# Antibody Fv variants against ribosomal protein L29

Target, 50S ribosomal protein L29 from Gammaproteobacteria: MYSLMDRKKPIASQYSLDKLETLVKRDIARIKGQLARMERVELDPVRASTIATYREMIDARETLLLQIREQSEQFNEKAVG

Starting Fv, numbered sequentially along each chain: VH: EVQLVESGGGLVQPGGSLRLSCAASGFTISNFNMHWVRQAPGKGLEWVGLIFLLYGVTIYDPKFQDRATISADNSKNTAYLQMNSLRAEDTAVYYCAREIHRSLAYWGQGTLVTVSS VL: DIQMTQSPSSLSASVGDRVTITCRASRDISNYLNWYQQKPGKAPKVLIYYADRLNEGVPSRFSGSGSGTDYTLTISSLQPEDFATYYCLQSSRLPWTFGQGTKVEIK

The predicted pose of the binder on its target:
Amino acid sequence: MYSLMDRKKPIASQYSLDKLETLVKRDIARIKGQLARMERVELDPVRASTIATYREMIDARETLLLQIREQSEQFNEKAVG
Amino acid sequence: EVQLVESGGGLVQPGGSLRLSCAASGFTISNFNMHWVRQAPGKGLEWVGLIFLLYGVTIYDPKFQDRATISADNSKNTAYLQMNSLRAEDTAVYYCAREIHRSLAYWGQGTLVTVSS
Amino acid sequence: DIQMTQSPSSLSASVGDRVTITCRASRDISNYLNWYQQKPGKAPKVLIYYADRLNEGVPSRFSGSGSGTDYTLTISSLQPEDFATYYCLQSSRLPWTFGQGTKVEIK
Repeated sequence: MYSLMDRKKPIASQYSLDKLETLVKRDIARIKGQLARMERVELDPVRASTIATYREMIDARETLLLQIREQSEQFNEKAVG
Repeated sequence: EVQLVESGGGLVQPGGSLRLSCAASGFTISNFNMHWVRQAPGKGLEWVGLIFLLYGVTIYDPKFQDRATISADNSKNTAYLQMNSLRAEDTAVYYCAREIHRSLAYWGQGTLVTVSS
Repeated sequence: DIQMTQSPSSLSASVGDRVTITCRASRDISNYLNWYQQKPGKAPKVLIYYADRLNEGVPSRFSGSGSGTDYTLTISSLQPEDFATYYCLQSSRLPWTFGQGTKVEIK
């Protein structure tokens, strides 16, 4: 798997970032759907803990998306210029 | 309850290698960025790198890229930092940490690596 | 890499004092700035994330402010348990980089 900090990699690194972004977006959508169904049911301590975990999982993936997009911007600047 | 416990530190000779472990409990490590941070005695904090196991992502500070390998074993819920070609300057307490909101919210107690002849 | 310049490197203060610590980033970090407290022999503890958001369980005497390249940690009334070393961390771009730390000592 390519490192997001490997700035010596050529255009293949941009292709790997695009694949990673697509996968992460699909997972976020899946987890959000699971979370929405879970939030429609009466809350108890176990369910509350699971909901909190899913929100953290979404946050981690959204954070990764921001890093991917920043890395992609760097590659696009080099490719144009 | 989230807990992180580092192990595998100790005395090693220059040029040697060590593999540090970060055993996690209370969460599944493959779903989060897990970071390694080190601190030389009396010095500041230094970011080493991270792993997001589920997506096969590893990222290093360039100064460690050629000597460090971060990996994880989901079946043991454990992350690893392998350091090779150790030098005296690698003497430090090594921490693992779990990221939340682009911050290191959960830390282990650290494990000391001493590189000395 | 983004360089983080933290000031002062150390300070002496009395219980009850207002303490201010600053970090300057070498480029805009869009509020992705954390503040950590570390006591001798212990792991760091996050106080503030996203420049001004107080982490759960952190006393309200701690606050963060700033934007762009300039960020500040303020302790409104220093307590005996606040004598520690404080670090900023930028988490805007990889590699993540810490400031060099500020040691807060009893006067």

All structures and effects described here come from computational prediction, not from measurement.

## Heavy-chain L54→F and Y55→R

Heavy-chain L54→F with Y55→R is predicted to impair binding greatly relative to the starting design, which serves as the initial template. In CDR-H2, L54 only grazes target R61, whereas Y55 packs against L20, L23, V24, D27, R61 and L64 and hydrogen-bonds to D27 and R61. The variant cannot be placed reliably. Arginine probably suits this largely hydrophobic patch poorly, though the two substitutions are not separated.

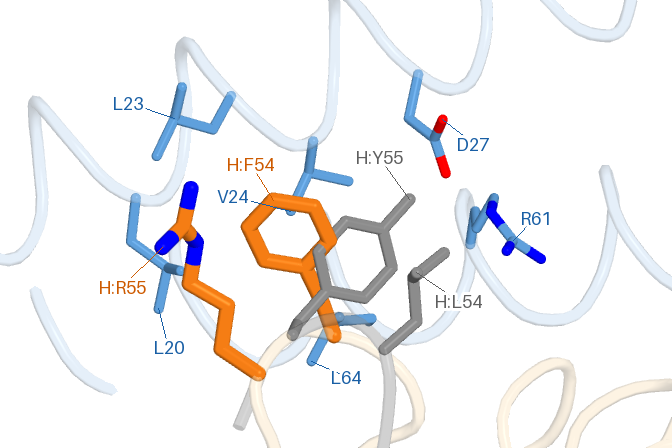
Heavy-chain Y55→R and L54→F with target L20, L23, V24, D27, R61 and L64, showing old side chains in gray, new ones in orange and target residues in blue. In every panel, a dashed line is a polar contact in that particular model; the text goes by what most predictions agree on, which may be fewer bonds.

## Heavy-chain R102→E and light-chain R93→E

Combining heavy-chain R102→E and light-chain R93→E puts the variant far behind in the prediction. In the template, R102 of CDR-H3 rests on target L66, and R93 of CDR-L3 brushes E70. No dependable binding mode emerges. Reversing both charges may cause repulsion from a target helix carrying D59 and E70.

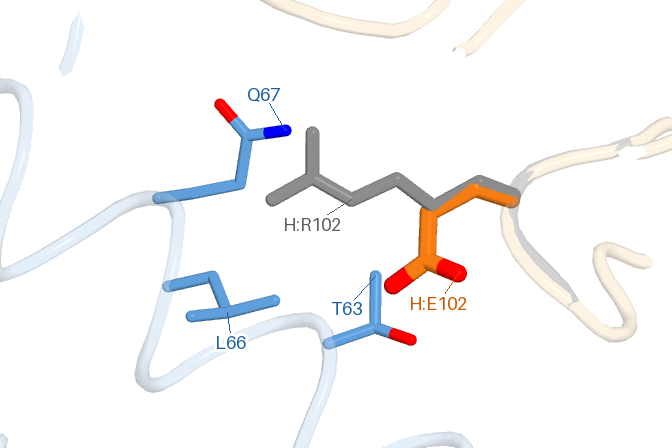
Heavy-chain R102→E, overlaid on the template's pose, with target T63, L66 and Q67.

## Heavy-chain F52→G and light-chain R93→V

Heavy-chain F52→G together with light-chain R93→V comes out far behind in the prediction. The F52 ring in CDR-H2 covers target A60 and L64, and glycine has no side chain to replace it. The variant's position is uncertain, but losing this packing seems a likelier cause than losing the marginal R93 contact.

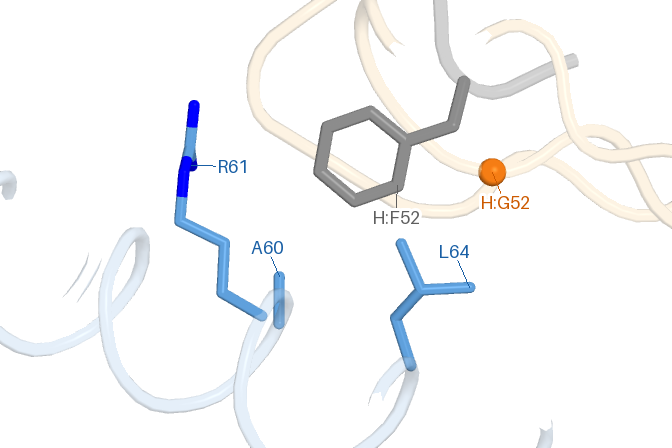
Heavy-chain F52→G with target A60, R61 and L64.

## Heavy-chain Y55→R and light-chain R93→Y

A large loss of binding is predicted for heavy-chain Y55→R with light-chain R93→Y. Again there is no trustworthy pose. The recurrence with a different partner substitution points to position 55, where arginine would bring a positive charge near the target's leucines and R61.

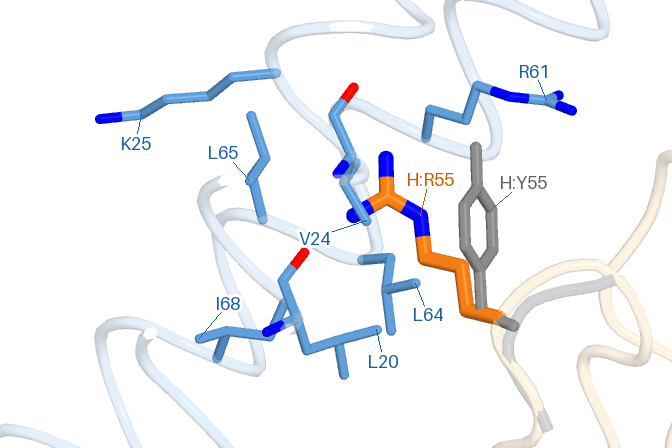
Heavy-chain Y55→R, overlaid on the template's pose, with target L20, V24, K25, R61, L64, L65 and I68.

## Heavy-chain G56→S, T58→S and R98→V with light-chain L94→D

Heavy-chain G56→S, T58→S and R98→V with light-chain L94→D are predicted to impair binding. Valine at CDR-H3 position 98 cannot keep the salt bridge to target E56, and aspartate in CDR-L3 only skims Q67, against which L94 packs. Heavy-chain Y55 also stops packing on R61. The new serines make little or no contact, so these losses are the more plausible explanation.

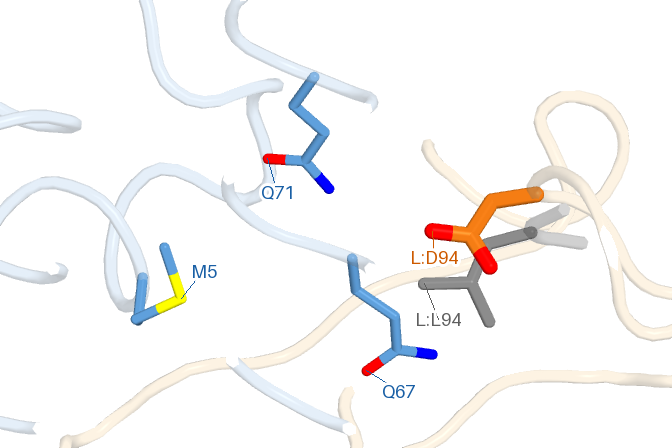
Light-chain L94→D with target M5, Q67 and Q71.

## Heavy-chain F52→W and T58→H

Heavy-chain F52→W with T58→H comes out about level in the prediction. Tryptophan keeps the packing on target A60 and L64 and extends it to R61, while H58 stays peripheral. Elsewhere in the heavy chain, gains such as a hydrogen bond from Y106 to target E56 accompany loss of the H101 backbone bond to D59. A larger ring appears tolerated, but the template is unchanged.

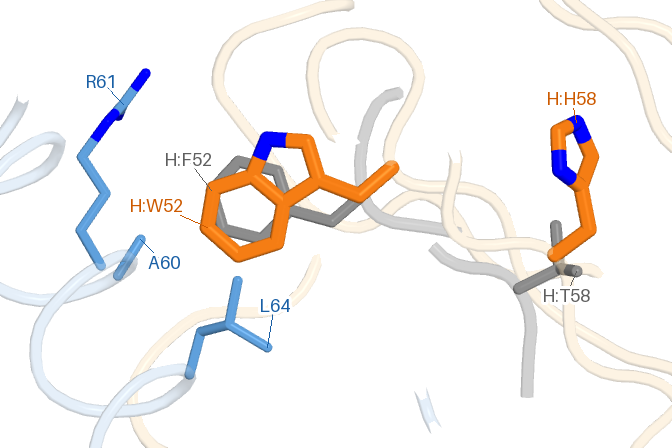
Heavy-chain F52→W and T58→H with target A60, R61 and L64.

## Heavy-chain T58→L and I100→Y

Heavy-chain T58→L with I100→Y is predicted to improve binding, and this variant becomes the template. The pose shifts, and CDR-H2 engages the target's N-terminal loop: L58 forms a backbone-to-backbone hydrogen bond with A12, Y55 gains a backbone bond to S13, and I59 packs on P10 and I11. In CDR-H3, Y100 lies against both target E56 and D59, where isoleucine packs only on E56. Either substitution could be responsible, and the A12 bond does not directly involve the leucine side chain.

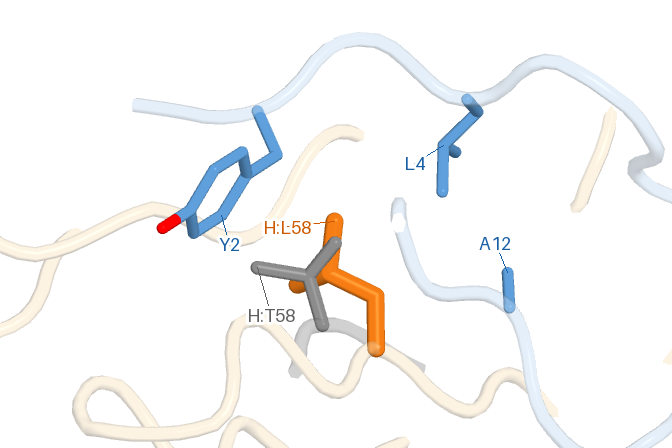
Heavy-chain T58→L with target Y2, L4 and A12.

## Heavy-chain F52→T, L54→V and L58→I with light-chain L94→D

The variant carrying heavy-chain F52→T, L54→V and L58→I and light-chain L94→D falls far behind the new template in the prediction. Threonine gives up target A60 and scarcely reaches L64. As the pose moves, the CDR-H2 contacts with P10, I11, A12 and S13 disappear. Light-chain D94 trades packing on P10 for hydrogen bonds to Q67 and Q71, but sits near the like charge of E70. The new bonds evidently do not compensate.

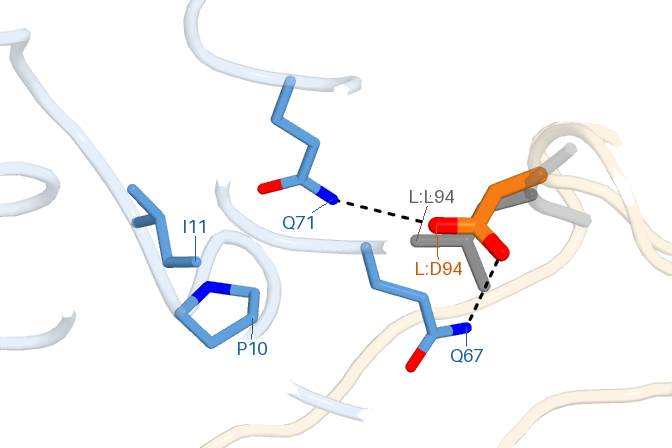
Light-chain L94→D with target P10, I11, Q67 and Q71.

## Heavy-chain N31→S, F52→T, Y55→L and E99→Y

Together, heavy-chain N31→S, F52→T, Y55→L and E99→Y are predicted to impair binding severely. In the template, N31 of CDR-H1 packs on target M57 and hydrogen-bonds to R61, while E99 is marginal. No reliable complex is obtained. Removing both CDR-H2 rings is a likely cause, since threonine covers little surface and leucine cannot reproduce the tyrosine side chain's bonds to D27 and R61.

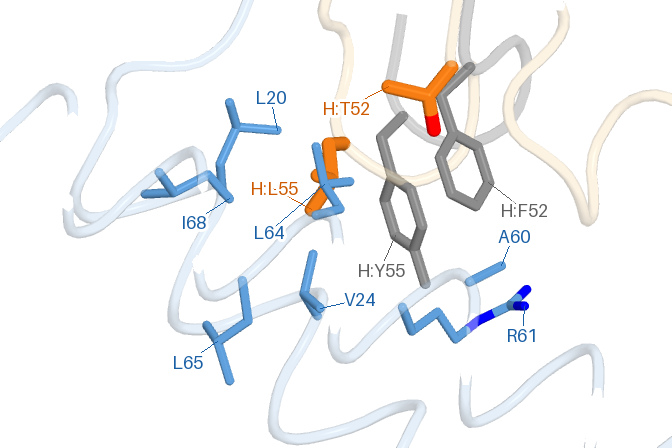
Heavy-chain Y55→L and F52→T, overlaid on the template's pose, with target L20, V24, A60, R61, L64, L65 and I68.

## Heavy-chain N31→D and Y100→D

Heavy-chain N31→D with Y100→D comes out behind in the prediction. D31 stays against target M57 and turns the side-chain hydrogen bond to R61 into a salt bridge. D100, however, replaces aromatic packing with a negative charge beside target E56 and D59, which probably outweighs any benefit at position 31.

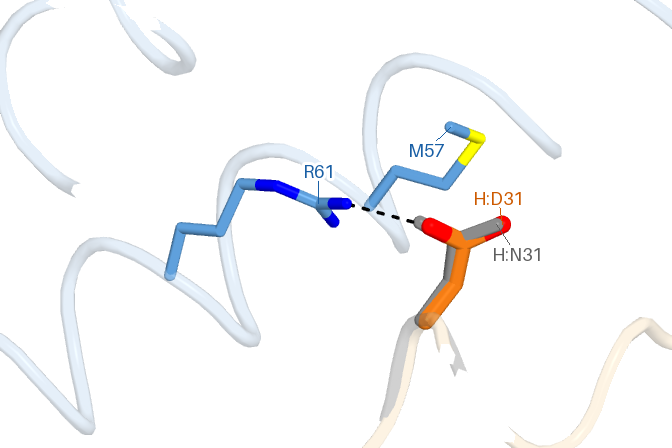
Heavy-chain N31→D with target M57 and R61.

## Heavy-chain Y100→E and H101→Y

Predicted binding is impaired by heavy-chain Y100→E with H101→Y. Y101 keeps the backbone bond to target D59 and packs against it, but E100 faces the like charge of E56. The pose shifts, costing heavy-chain F32 its contact with M57, Y55 its bond to S13 and V57 its packing on L20. As with aspartate, repulsion at position 100 is a reasonable inference.

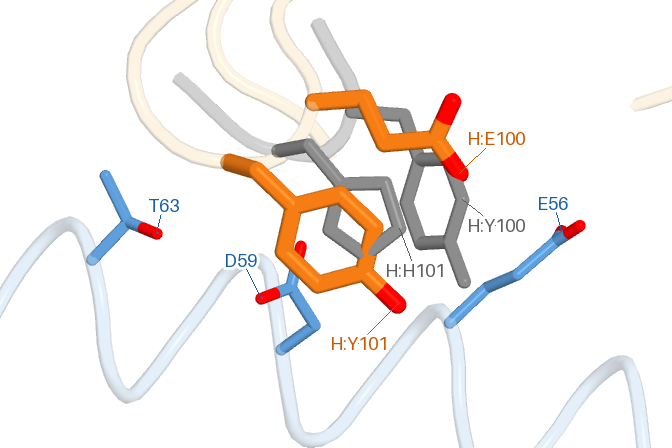
Heavy-chain Y100→E and H101→Y with target E56, D59 and T63.

## Heavy-chain L54→F and Y55→H

With heavy-chain L54→F and Y55→H, the variant comes out behind in the prediction. F54 packs on target D27, and H55 contacts L20, L23 and V24 while still hydrogen-bonding to D27. The smaller ring loses R61, L64 and the backbone bond to S13, so it seems only a partial substitute for tyrosine. Because F54 is compatible with a defined pose here, the earlier collapse with L54→F more probably reflects R55.

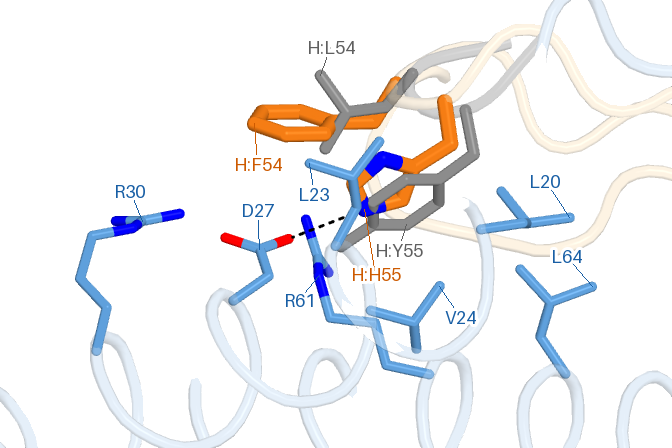
Heavy-chain Y55→H and L54→F with target L20, L23, V24, D27, R30, R61 and L64.

## Heavy-chain N31→L, F52→G, L54→W and R98→F

Heavy-chain N31→L, F52→G, L54→W and R98→F are predicted to impair binding greatly. The variant has no well-defined placement. It lacks the side chains that hydrogen-bond to target R61 from position 31, cover A60 and L64 from position 52 and pair with E56 from position 98, so no single cause can be assigned.

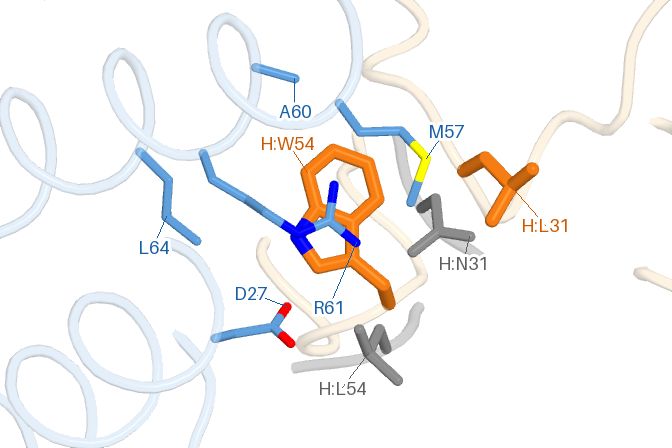
Heavy-chain N31→L and L54→W with target D27, M57, A60, R61 and L64.

## Heavy-chain N31→D, N33→A, L53→P and H101→M

Heavy-chain N31→D, N33→A, L53→P and H101→M come out ahead in the prediction, and all four enter the template. D31 again forms a salt bridge with target R61, now with Y100 intact. M101 retains the backbone bond to D59 and exchanges histidine's side-chain hydrogen bond for packing. A33 gives up faint contacts with A60 and T63, and position 53 has no steady contact before or after. The salt bridge may contribute, but indirect effects on loop shape are also possible.

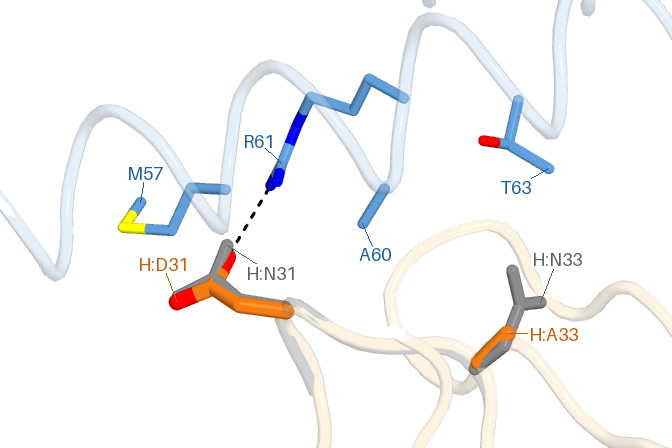
Heavy-chain N31→D and N33→A with target M57, A60, R61 and T63.

## Light-chain N55→D and S92→Y

Light-chain N55→D with S92→Y leaves predicted binding essentially unchanged. Position 55 in CDR-L2 stays out of contact, and Y92, like serine, only grazes target E70. Neighboring R93 gains packing and a salt bridge with E70, yet this brings no net advantage, and the template stands.

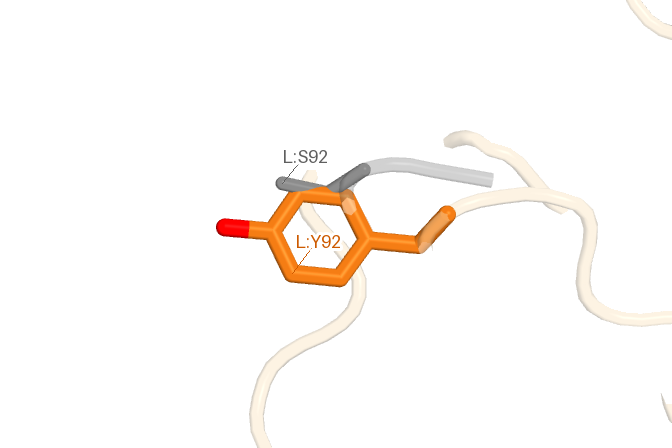
Light-chain S92→Y, with no target residue near enough to be drawn.

## Heavy-chain D31→N, Y100→I, M101→R and R102→M

Heavy-chain D31→N, Y100→I, M101→R and R102→M come out roughly even with the template in the prediction and are not retained. The salt bridges from position 31 to target R61 and from position 102 to E70 are lost. I100 still packs on E56 and D59, R101 keeps the backbone bond to D59, and M102 stays against T63. A shifted pose drops the contacts with I11, A12 and S13 but adds others, including light-chain Y32 on L66 and R93 on E70. These may compensate, suggesting that none of the lost interactions is indispensable.

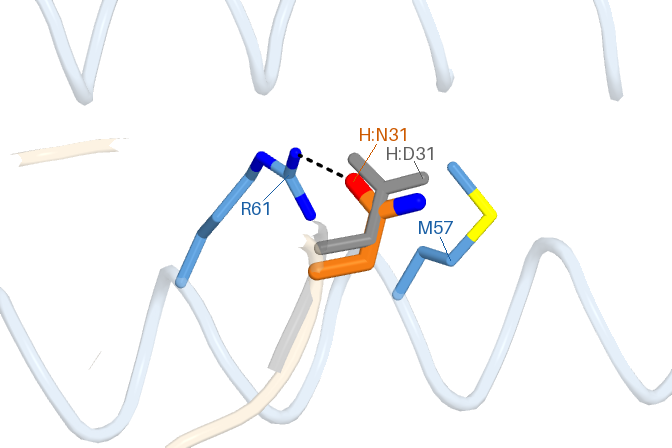
Heavy-chain D31→N with target M57 and R61.

## Heavy-chain D31→L, Y55→R and L58→T with light-chain Y32→D

Binding is predicted to be greatly impaired by heavy-chain D31→L, Y55→R and L58→T with light-chain Y32→D. As in every variant containing R55, the complex cannot be modelled with confidence. Leucine also removes the charge partner of target R61, whereas light-chain Y32 has only a slight contact with L66 to lose.

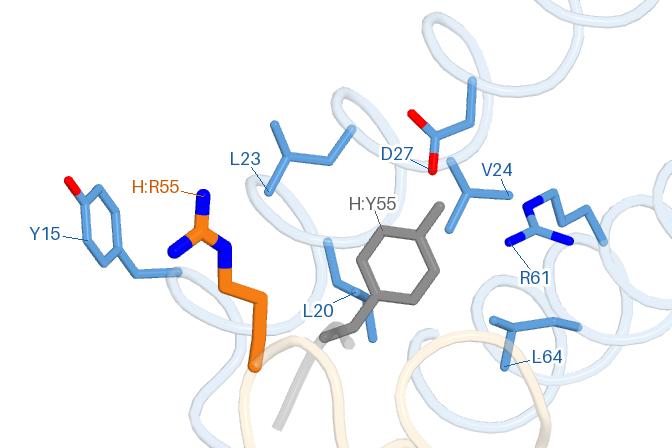
Heavy-chain Y55→R with target Y15, L20, L23, V24, D27, R61 and L64.

## Heavy-chain D31→M and P53→I

Heavy-chain D31→M with P53→I comes out behind in the prediction. M31 keeps the backbone bond to target R61 but loses the salt bridge and the packing on M57, suggesting that a short polar residue fits better. I53 makes no steady contact, although replacing proline could alter CDR-H2.

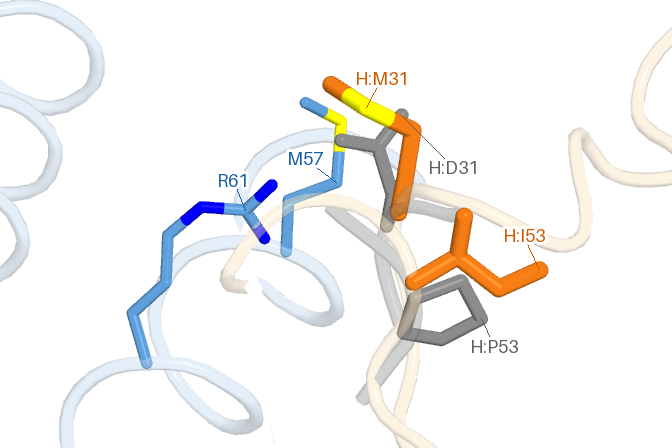
Heavy-chain D31→M and P53→I with target M57 and R61.

## Final design and target preferences

The best design carries heavy-chain N31→D, N33→A, L53→P, T58→L, I100→Y and H101→M, with the light chain unchanged. It comes out far ahead of the starting design in the prediction, with a confidently modelled interface.

Final sequence: VH: EVQLVESGGGLVQPGGSLRLSCAASGFTISDFAMHWVRQAPGKGLEWVGLIFPLYGVLIYDPKFQDRATISADNSKNTAYLQMNSLRAEDTAVYYCAREYMRSLAYWGQGTLVTVSS VL: DIQMTQSPSSLSASVGDRVTITCRASRDISNYLNWYQQKPGKAPKVLIYYADRLNEGVPSRFSGSGSGTDYTLTISSLQPEDFATYYCLQSSRLPWTFGQGTKVEIK

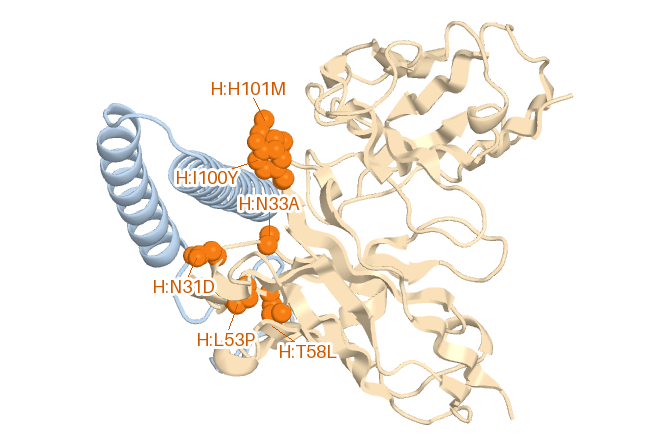
The final complex, with the target in pale blue, the binder in pale orange and side chains that differ from the start as orange spheres.

Although every variant combines substitutions, the predictions consistently favor an aromatic core in CDR-H2. Heavy-chain Y55 covers target L20, L23, V24 and L64 while hydrogen-bonding to D27 and R61, and phenylalanine or tryptophan at position 52 covers A60 and L64.

Around this core, they favor aspartate or asparagine at heavy-chain position 31 for target M57 and R61, arginine at 98 for E56, and an uncharged packing residue such as tyrosine or isoleucine at 100. Position 101 binds D59 through its backbone and accepts varied side chains, while arginine or methionine serves at 102. Contacts from heavy-chain L58 and I59 to the target's N-terminal loop accompany an improvement but appear replaceable.

The predictions disfavor replacing heavy-chain Y55, especially with arginine, shrinking F52, and putting leucine or methionine at position 31. They also argue against acidic residues at heavy-chain 100 or 102 and light-chain 93 or 94, which lie along the target helix bearing E56, D59 and E70.